Mutating a nanobody against bacterial acyl carrier protein

Target, acyl carrier protein: MTTANVEQKVKNIIADQLGVGEDEIKITSSFIEDLGADSLDIVELVMAMEEEFEVEIPDEEAENIKTVQDAVNYITTHKK

Starting nanobody, numbered sequentially rather than by an antibody scheme: QVQLVESGGGLVQAGGSLRLSCAASESISSFYAMGWFRQAPGPEREFVATIRWSSGRTYYRNSVKGRFTISRDNAKNTVYLQMNNMKPEDTAVYYCAALRSYDLGRGLRWDYWGQGTQVTVSS

A model of the two together, with the target as the first chain:
């Protein structure tokens, strides 16, 4: 329900973890293809999101999180 | 000064097992996370497995899931990587690394690294 707050926090995490400017991050951005994330970056993004939002992201769900929109959607539906 | 010392590397036949150890010079509870990385002949060092101190949550590279297990022994200040059903593509120098703290303003940073231990898997 609080998608606007989730989106902004997710963009902040991505900017911090990947070293990109927030203005480079679009809701449609792919972590790997558009933002240059490697496999370690993905693990670190998942760890950061789990910490910041107090959610668990199982491996099978993490495999489905490929874009900024995917992350926001998952967190919005699983955030306490 | 934090030191991480890897041991347990060596030569193993395909299908075999090895257990790597990473001894830390201070309590591993002082770290947010610890992990194993590897460098094969090639362009980049790749993540293998990580474990978070607070939750005990583990993360694995997909190609090692089901074969490798990361664990910790707080009494010995040691993190382990149990490697089963090893394959030639697992051949690499394996590095232990530690992340001191999560910092929202900087994100996750692997602050400390060991010197590495060679693992060779022969066919």
């Amino acid at each position: 329900m609080t998608t606007a707050n989730v989106e902004q926090k997710v963009k902040n995490i991505i900017a911090d973890q990947l070293g990109v400017g927030e203005d480079e991050i679009k809701i449609t951005s792919s972590f790997i293809e558009d933002l240059g994330a490697d496999s370690l970056d993905i693990v670190e993004l998942v760890m950061a999101m789990e910490e910041e939002f107090e959610v668990e992201i199982p491996d099978e769900e993490a495999e489905n999180i490929k874009t900024v929109q995917d992350a926001v959607n998952y967190i919005t539906t699983h955030k306490k | 000064q934090v030191q991480l010392v890897e041991s347990g590397g060596g030569l193993v036949q395909a299908g075999g097992s090895l257990r790597l150890s990473c001894a830390a010079s201070e309590s591993i509870s002082s770290f947010y996370a610890m992990g194993w990385f590897r460098q094969a002949p090639g362009p980049e060092r790749e993540f293998v497995a990580t474990i978070r101190w607070s939750s005990g949550r583990t993360y694995y590279r997909n190609s090692v899931k089901g074969r490798f297990t990361i664990s910790r022994d707080n009494a010995k200040n040691t993190v382990y990587l149990q490697m089963n059903n090893m394959k030639p593509e697992d051949t690499a120098v394996y590095y232990c690394a530690a992340l001191r703290s999560y910092d929202l303003g900087r994100g996750l940073r692997w602050d400390y690294w060991g010197q590495g231990t060679q693992v060779t898997v022969s066919s």

Every structure and outcome here is a computer's prediction, not a laboratory measurement.

1. Q: After R52->H/G105->W/G107->N, is the binder predicted to hold the target more or less avidly? A: Less avidly, it seems. In CDR2, R52 lies against target M47 and forms salt bridges with target E50 and E51, which the shorter, mostly neutral histidine is unlikely to keep. The two CDR3 glycines only graze the target near D16. The variant cannot be placed reliably, and no single mutation can be blamed.

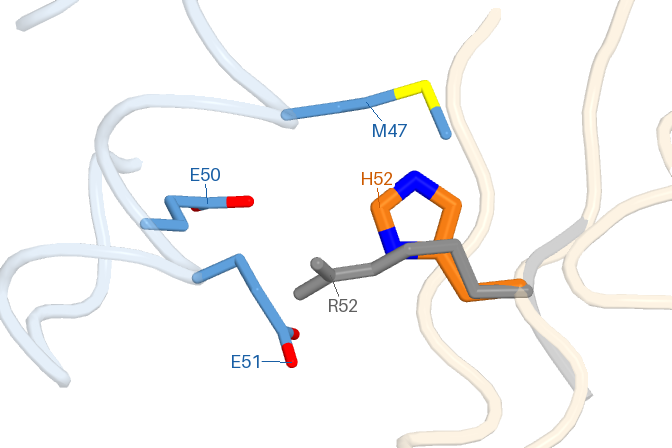
R52->H beside target M47, E50 and E51, with the old side chain gray, the new one orange and target residues blue. These views use one predicted model apiece and draw its polar contacts as dashes; the discussion ignores those that don't recur across predictions.

2. Q: Does L108->G leave the binder's predicted affinity intact? A: No, predicted affinity drops. L108, in CDR3, rests against target Q17, E44 and M47, and its backbone hydrogen-bonds to Q17. With glycine there, no dependable binding mode emerges. Removing the side chain probably leaves a gap and loosens the loop.

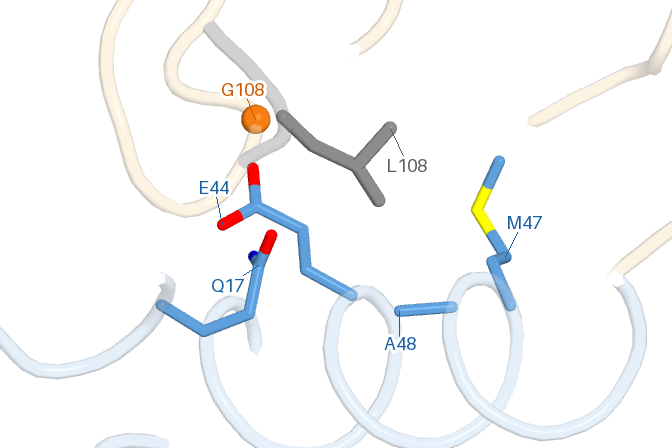
L108->G near target Q17, E44, M47 and A48.

3. Q: If we introduce W53->M/Y59->G/L108->F, should we expect the binder to improve? A: Yes, a large improvement is expected, and this becomes the running best. F108 keeps the backbone bond to target Q17 and spreads across target M47, A48 and E51, a helical surface that plausibly suits a flat ring. In CDR2, position 53 makes no lasting contact either way, while G59 gives up the tyrosine's contacts with target V43, M47 and E50. Binder L99 now reaches target M47 and binder K65 pairs with target E60, though binder R52 loses its bridge to target E51. This variant alone cannot apportion the credit.

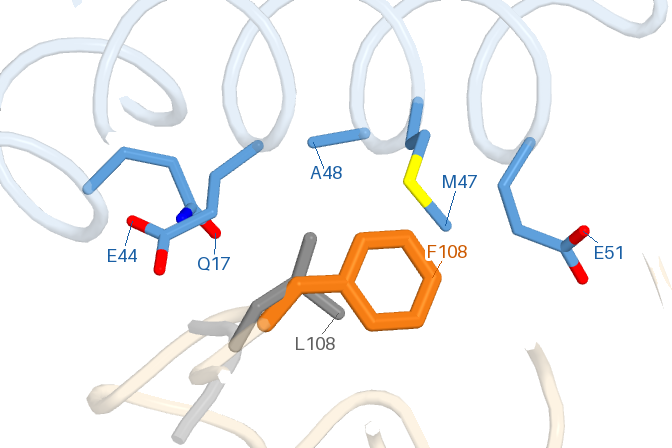
L108->F near target Q17, E44, M47, A48 and E51.

4. Q: Could you tell me whether R52->L/R57->E/F108->G makes this a weaker binder in the prediction? A: Yes, a much weaker one, with no trustworthy placement. The mutations remove R52's salt bridge to target E50, R57's bridges to target E50 and E56, and the ring covering target M47 and A48. Glutamate at CDR2 position 57 would also face like charges, so repulsion may add to the damage.

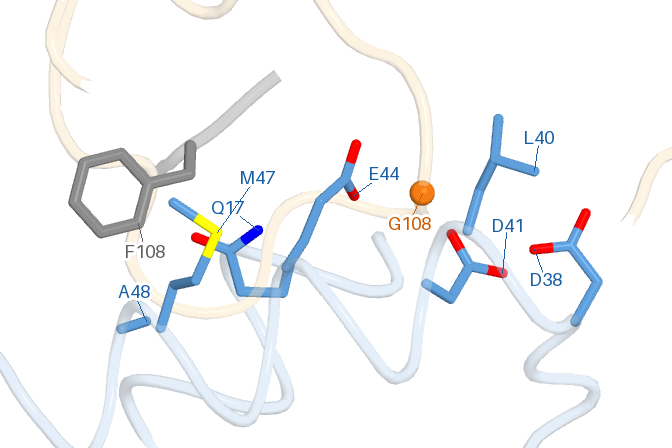
F108->G near target Q17, E44, M47 and A48.

5. Q: Would the L99->S/F108->L/W110->Y variant be expected to outcompete the running best? A: No, it would plausibly lose by a wide margin. All three original CDR3 residues touch target M47, and W110 also covers target V43 and E44. Each replacement is smaller, so together they probably thin the hydrophobic center of the interface. The variant finds no settled position.

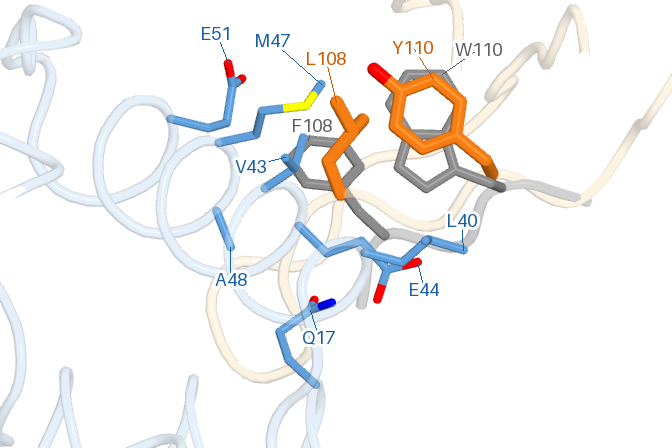
F108->L/W110->Y near target V43, E44, M47 and A48.

6. Q: After Y32->L/R57->H/G105->K, is predicted binding more or less avid? A: Far less avid, it seems, and the arrangement becomes uncertain. Y32, in CDR1, leans on target M47 and hydrogen-bonds to target E51, a bond leucine cannot make. Histidine is a poor stand-in for R57 between target E50 and E56. Whatever lysine might offer near target D16, it does not rescue the combination.

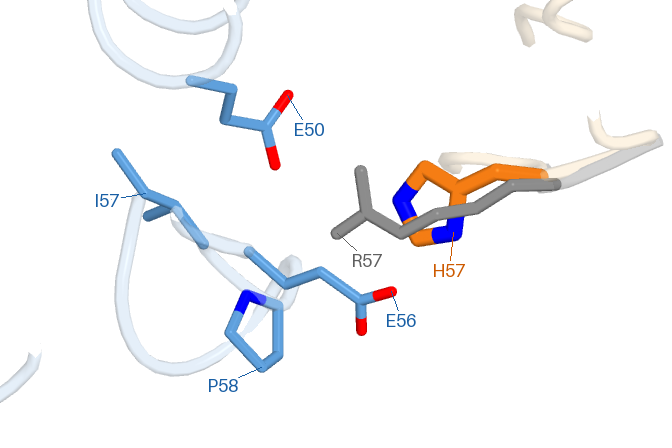
R57->H near target E50, E56, I57 and P58.

7. Q: Does Y32->I/G105->D/R109->E leave predicted affinity intact? A: No, it drops sharply, and no reliable complex is found. Isoleucine lacks the hydroxyl that Y32 offers target E51. In CDR3, R109 hydrogen-bonds to the backbone of target D16 and lies along target Q17. Replacing it with glutamate and adding D105 puts two negative charges near an acidic surface, which is probably unfavorable.

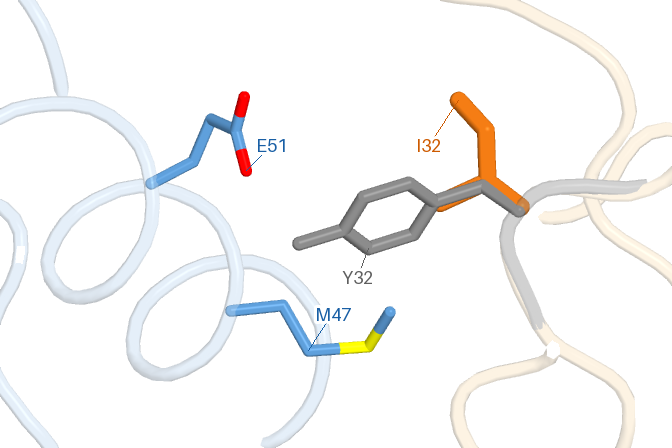
Y32->I beside target M47 and E51.

8. Q: If we introduce Y102->F/G105->I/W110->Y, should we expect an improvement? A: No, expect a steep decline. Phenylalanine cannot keep Y102's hydrogen bond to target D16, and tyrosine offers less surface than W110 to target V43, E44 and M47. A branched residue at 105 may also strain CDR3. The variant's placement is too doubtful to say which matters most.

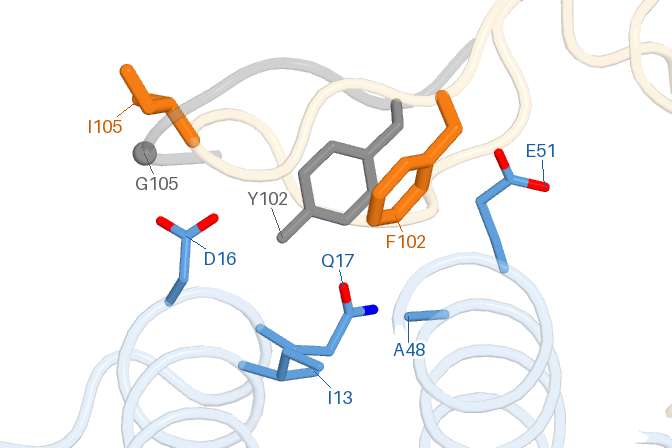
Y102->F/G105->I near target D16, Q17, A48 and E51.

9. Q: Might R57->T make this a weaker binder in the prediction? A: Yes, much weaker. R57 bridges to target E50 and E56 and hydrogen-bonds to the backbone of target I57, whereas threonine only rests against target P58. Other contacts shift too, and binder Y32 loses its bond to target E51. This lone mutation suggests that arginine's reach and positive charge matter at this acidic edge.

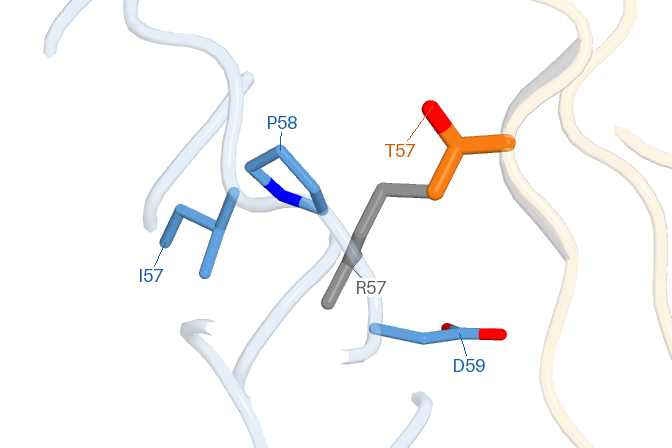
R57->T near target I57, P58 and D59.

10. Q: Would R52->Y/G107->L/F108->L be expected to outcompete the running best? A: Yes, plausibly it would, and it becomes the running best. Y52 stays against target M47 and trades the salt bridge with target E50 for a hydrogen bond, pairing a nonpolar ring with a polar tip. L107, like the glycine, merely brushes target D16 and Q17. L108 keeps target M47 and A48 but loses E51. Binder T50 gains target M47 as binder L99 loses it, and binder R109 gains a salt bridge with target E44. The contacts do not single out a cause.

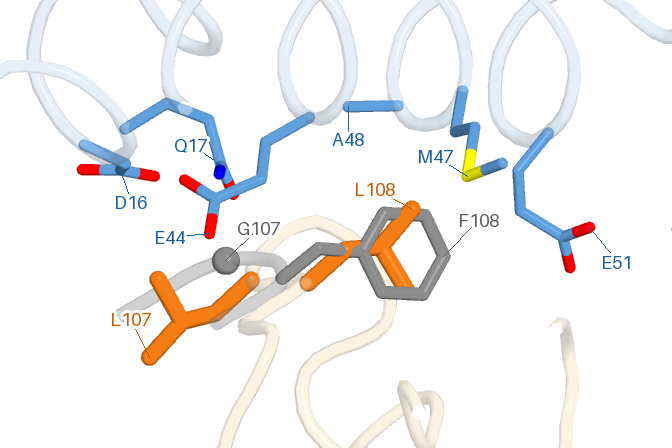
G107->L/F108->L near target D16, Q17, M47, A48 and E51.

11. Q: After T50->M/T58->S/R106->Y, is the binder predicted to bind more or less avidly? A: Far less avidly, it seems, with no convincing fit. T50, in CDR2, sits against target M47, where a longer methionine may crowd the interface. T58 has no consistent contact to lose. Tyrosine at CDR3 position 106 cannot keep the arginine's salt bridge with target D16.

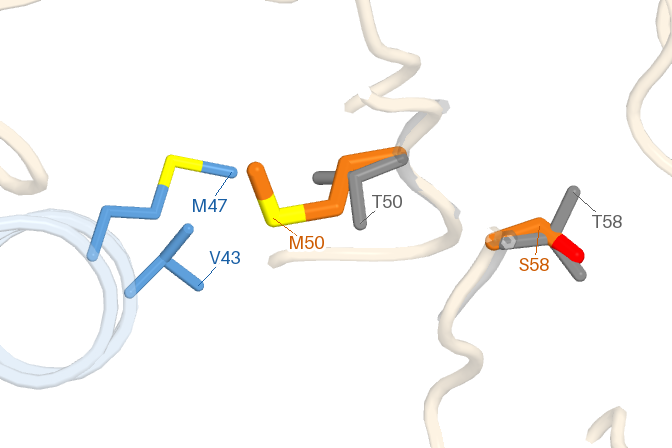
T50->M/T58->S with target V43 and M47.

12. Q: Does Y52->L/L107->G/L108->N leave predicted affinity intact? A: No, it falls steeply, and the binding mode is unresolved. Leucine cannot keep Y52's hydrogen bond to target E50, and polar asparagine is probably a poor partner for target M47 and A48. G107 seems the least likely culprit, since earlier running bests carry it.

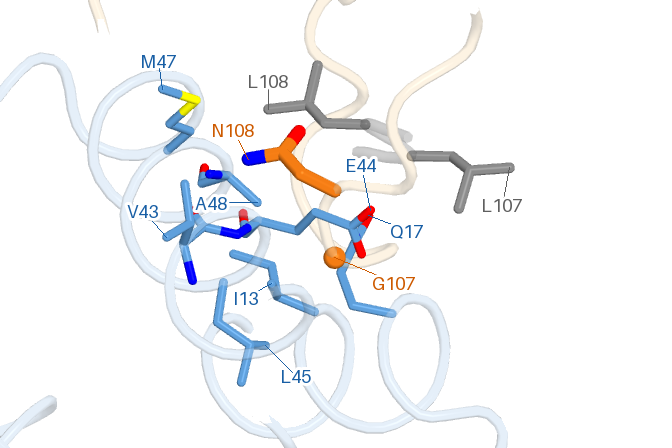
L107->G/L108->N near target Q17, E44, M47 and A48.

13. Q: If we introduce Y32->N/G105->P/R109->G, should we expect an improvement? A: No, expect a large decline. Asparagine is probably too short to span target M47 and E51 as Y32 does. Glycine forfeits R109's salt bridge to target E44 and its bonds to the backbone of target D16 and Q17, while proline may distort CDR3. No credible placement remains.

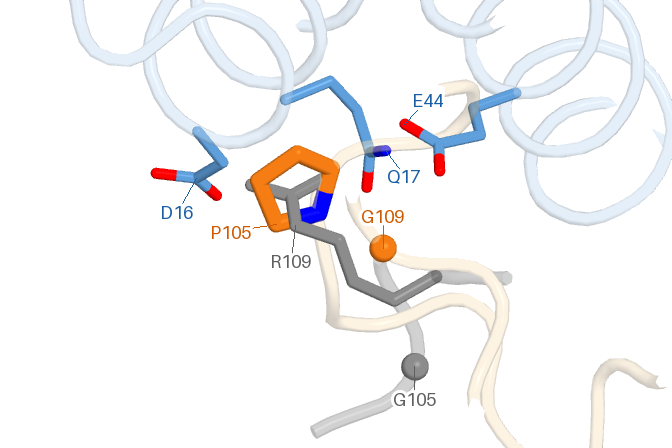
G105->P/R109->G near target D16, Q17 and E44.

14. Q: Can you tell me whether R106->H/L108->K/R109->T makes a weaker binder in the prediction? A: Yes, a far weaker one, with no well-defined position. The arginines that pair with target D16 and E44 are both gone. Lysine restores a positive charge, but at the position facing nonpolar target M47 and A48, where it is probably misplaced.

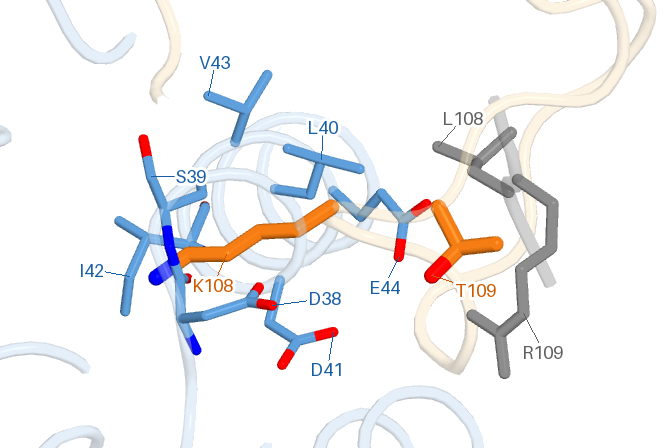
L108->K/R109->T with target L40, V43 and E44.

15. Q: Would the L108->F variant be expected to outcompete the running best? A: Yes, plausibly by a wide margin, and it becomes the running best. The ring keeps target M47 and A48 and extends to E51, while the backbone bond to target Q17 persists. Binder L99 regains target M47 as binder W110 loses it. Here phenylalanine earns the credit alone, probably by covering the helix more fully. This also suggests that variant 10 improves despite its leucine at 108.

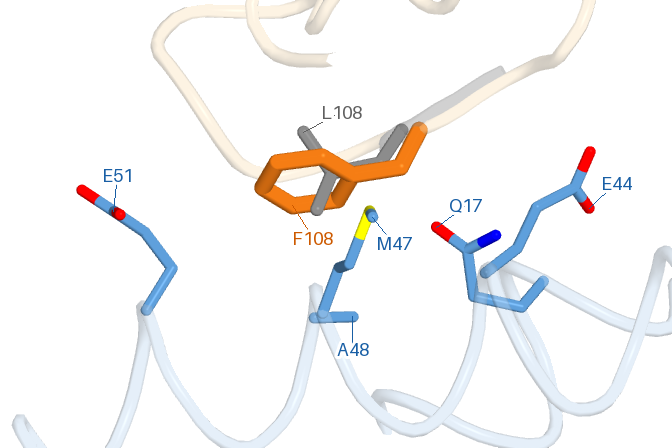
L108->F near target Q17, E44, M47, A48 and E51.

16. Q: After Y52->W, is predicted binding more or less avid? A: Far less avid, it seems, and the complex is no longer placed with confidence. Y52 rests on target M47 and hydrogen-bonds to target E50. Tryptophan lacks that hydroxyl, and its wider ring may not fit the space.

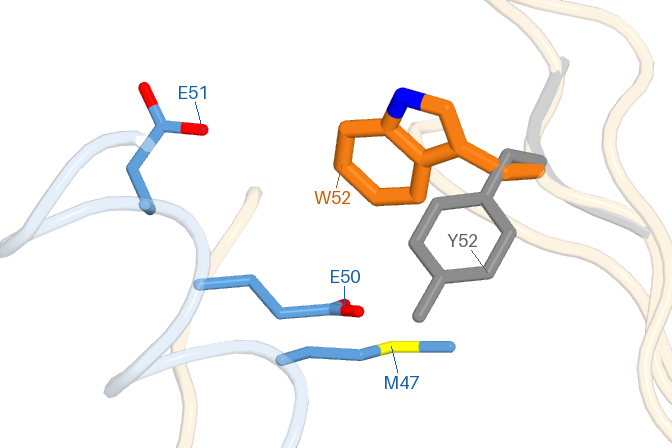
Y52->W beside target M47, E50 and E51.

The overall best is variant 15, which carries R52->Y/W53->M/Y59->G/G107->L/L108->F. It is predicted to be far better than the starting nanobody, with a confidently modelled interface.

Final sequence: QVQLVESGGGLVQAGGSLRLSCAASESISSFYAMGWFRQAPGPEREFVATIYMSSGRTGYRNSVKGRFTISRDNAKNTVYLQMNNMKPEDTAVYYCAALRSYDLGRLFRWDYWGQGTQVTVSS

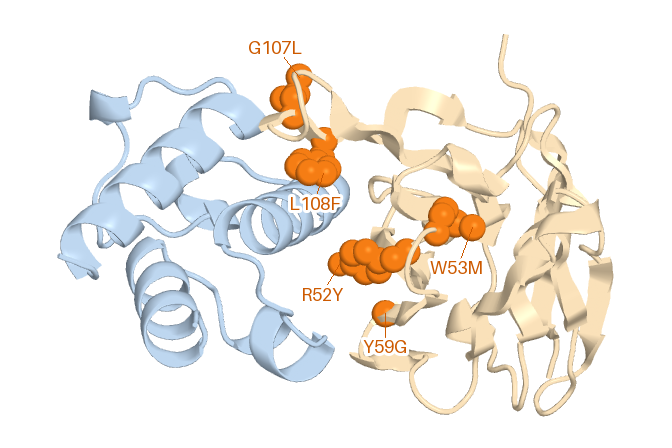
The final complex, with the target pale blue, the binder pale orange and side chains that differ from the start as orange spheres.

The predictions favor a binder that covers the target's nonpolar helical patch and answers the acidic residues around it. Target M47 is the hub, surrounded by binder Y32, A33, T50, Y52, L99 and F108. Phenylalanine is favored over leucine at 108, the clearest isolated gain. Binder W110 and framework residues F37, F47 and W113 cover the adjoining stretch at target L40 and V43.

At the rim, the predictions favor long positive side chains and hydrogen-bond donors: binder R57 for target E50, R109 for target E44, K65 for target D59 and E60, and tyrosines at 32 and 52 for target E51 and E50. Arginine is also workable at 52.

Glycine at binder position 108, threonine at 57 and tryptophan at 52 are each disfavored on their own. Acidic replacements, polar residues at 108, and changes to Y32, G105, R109 or W110 also fare poorly, but only in combinations, so those warnings are less certain.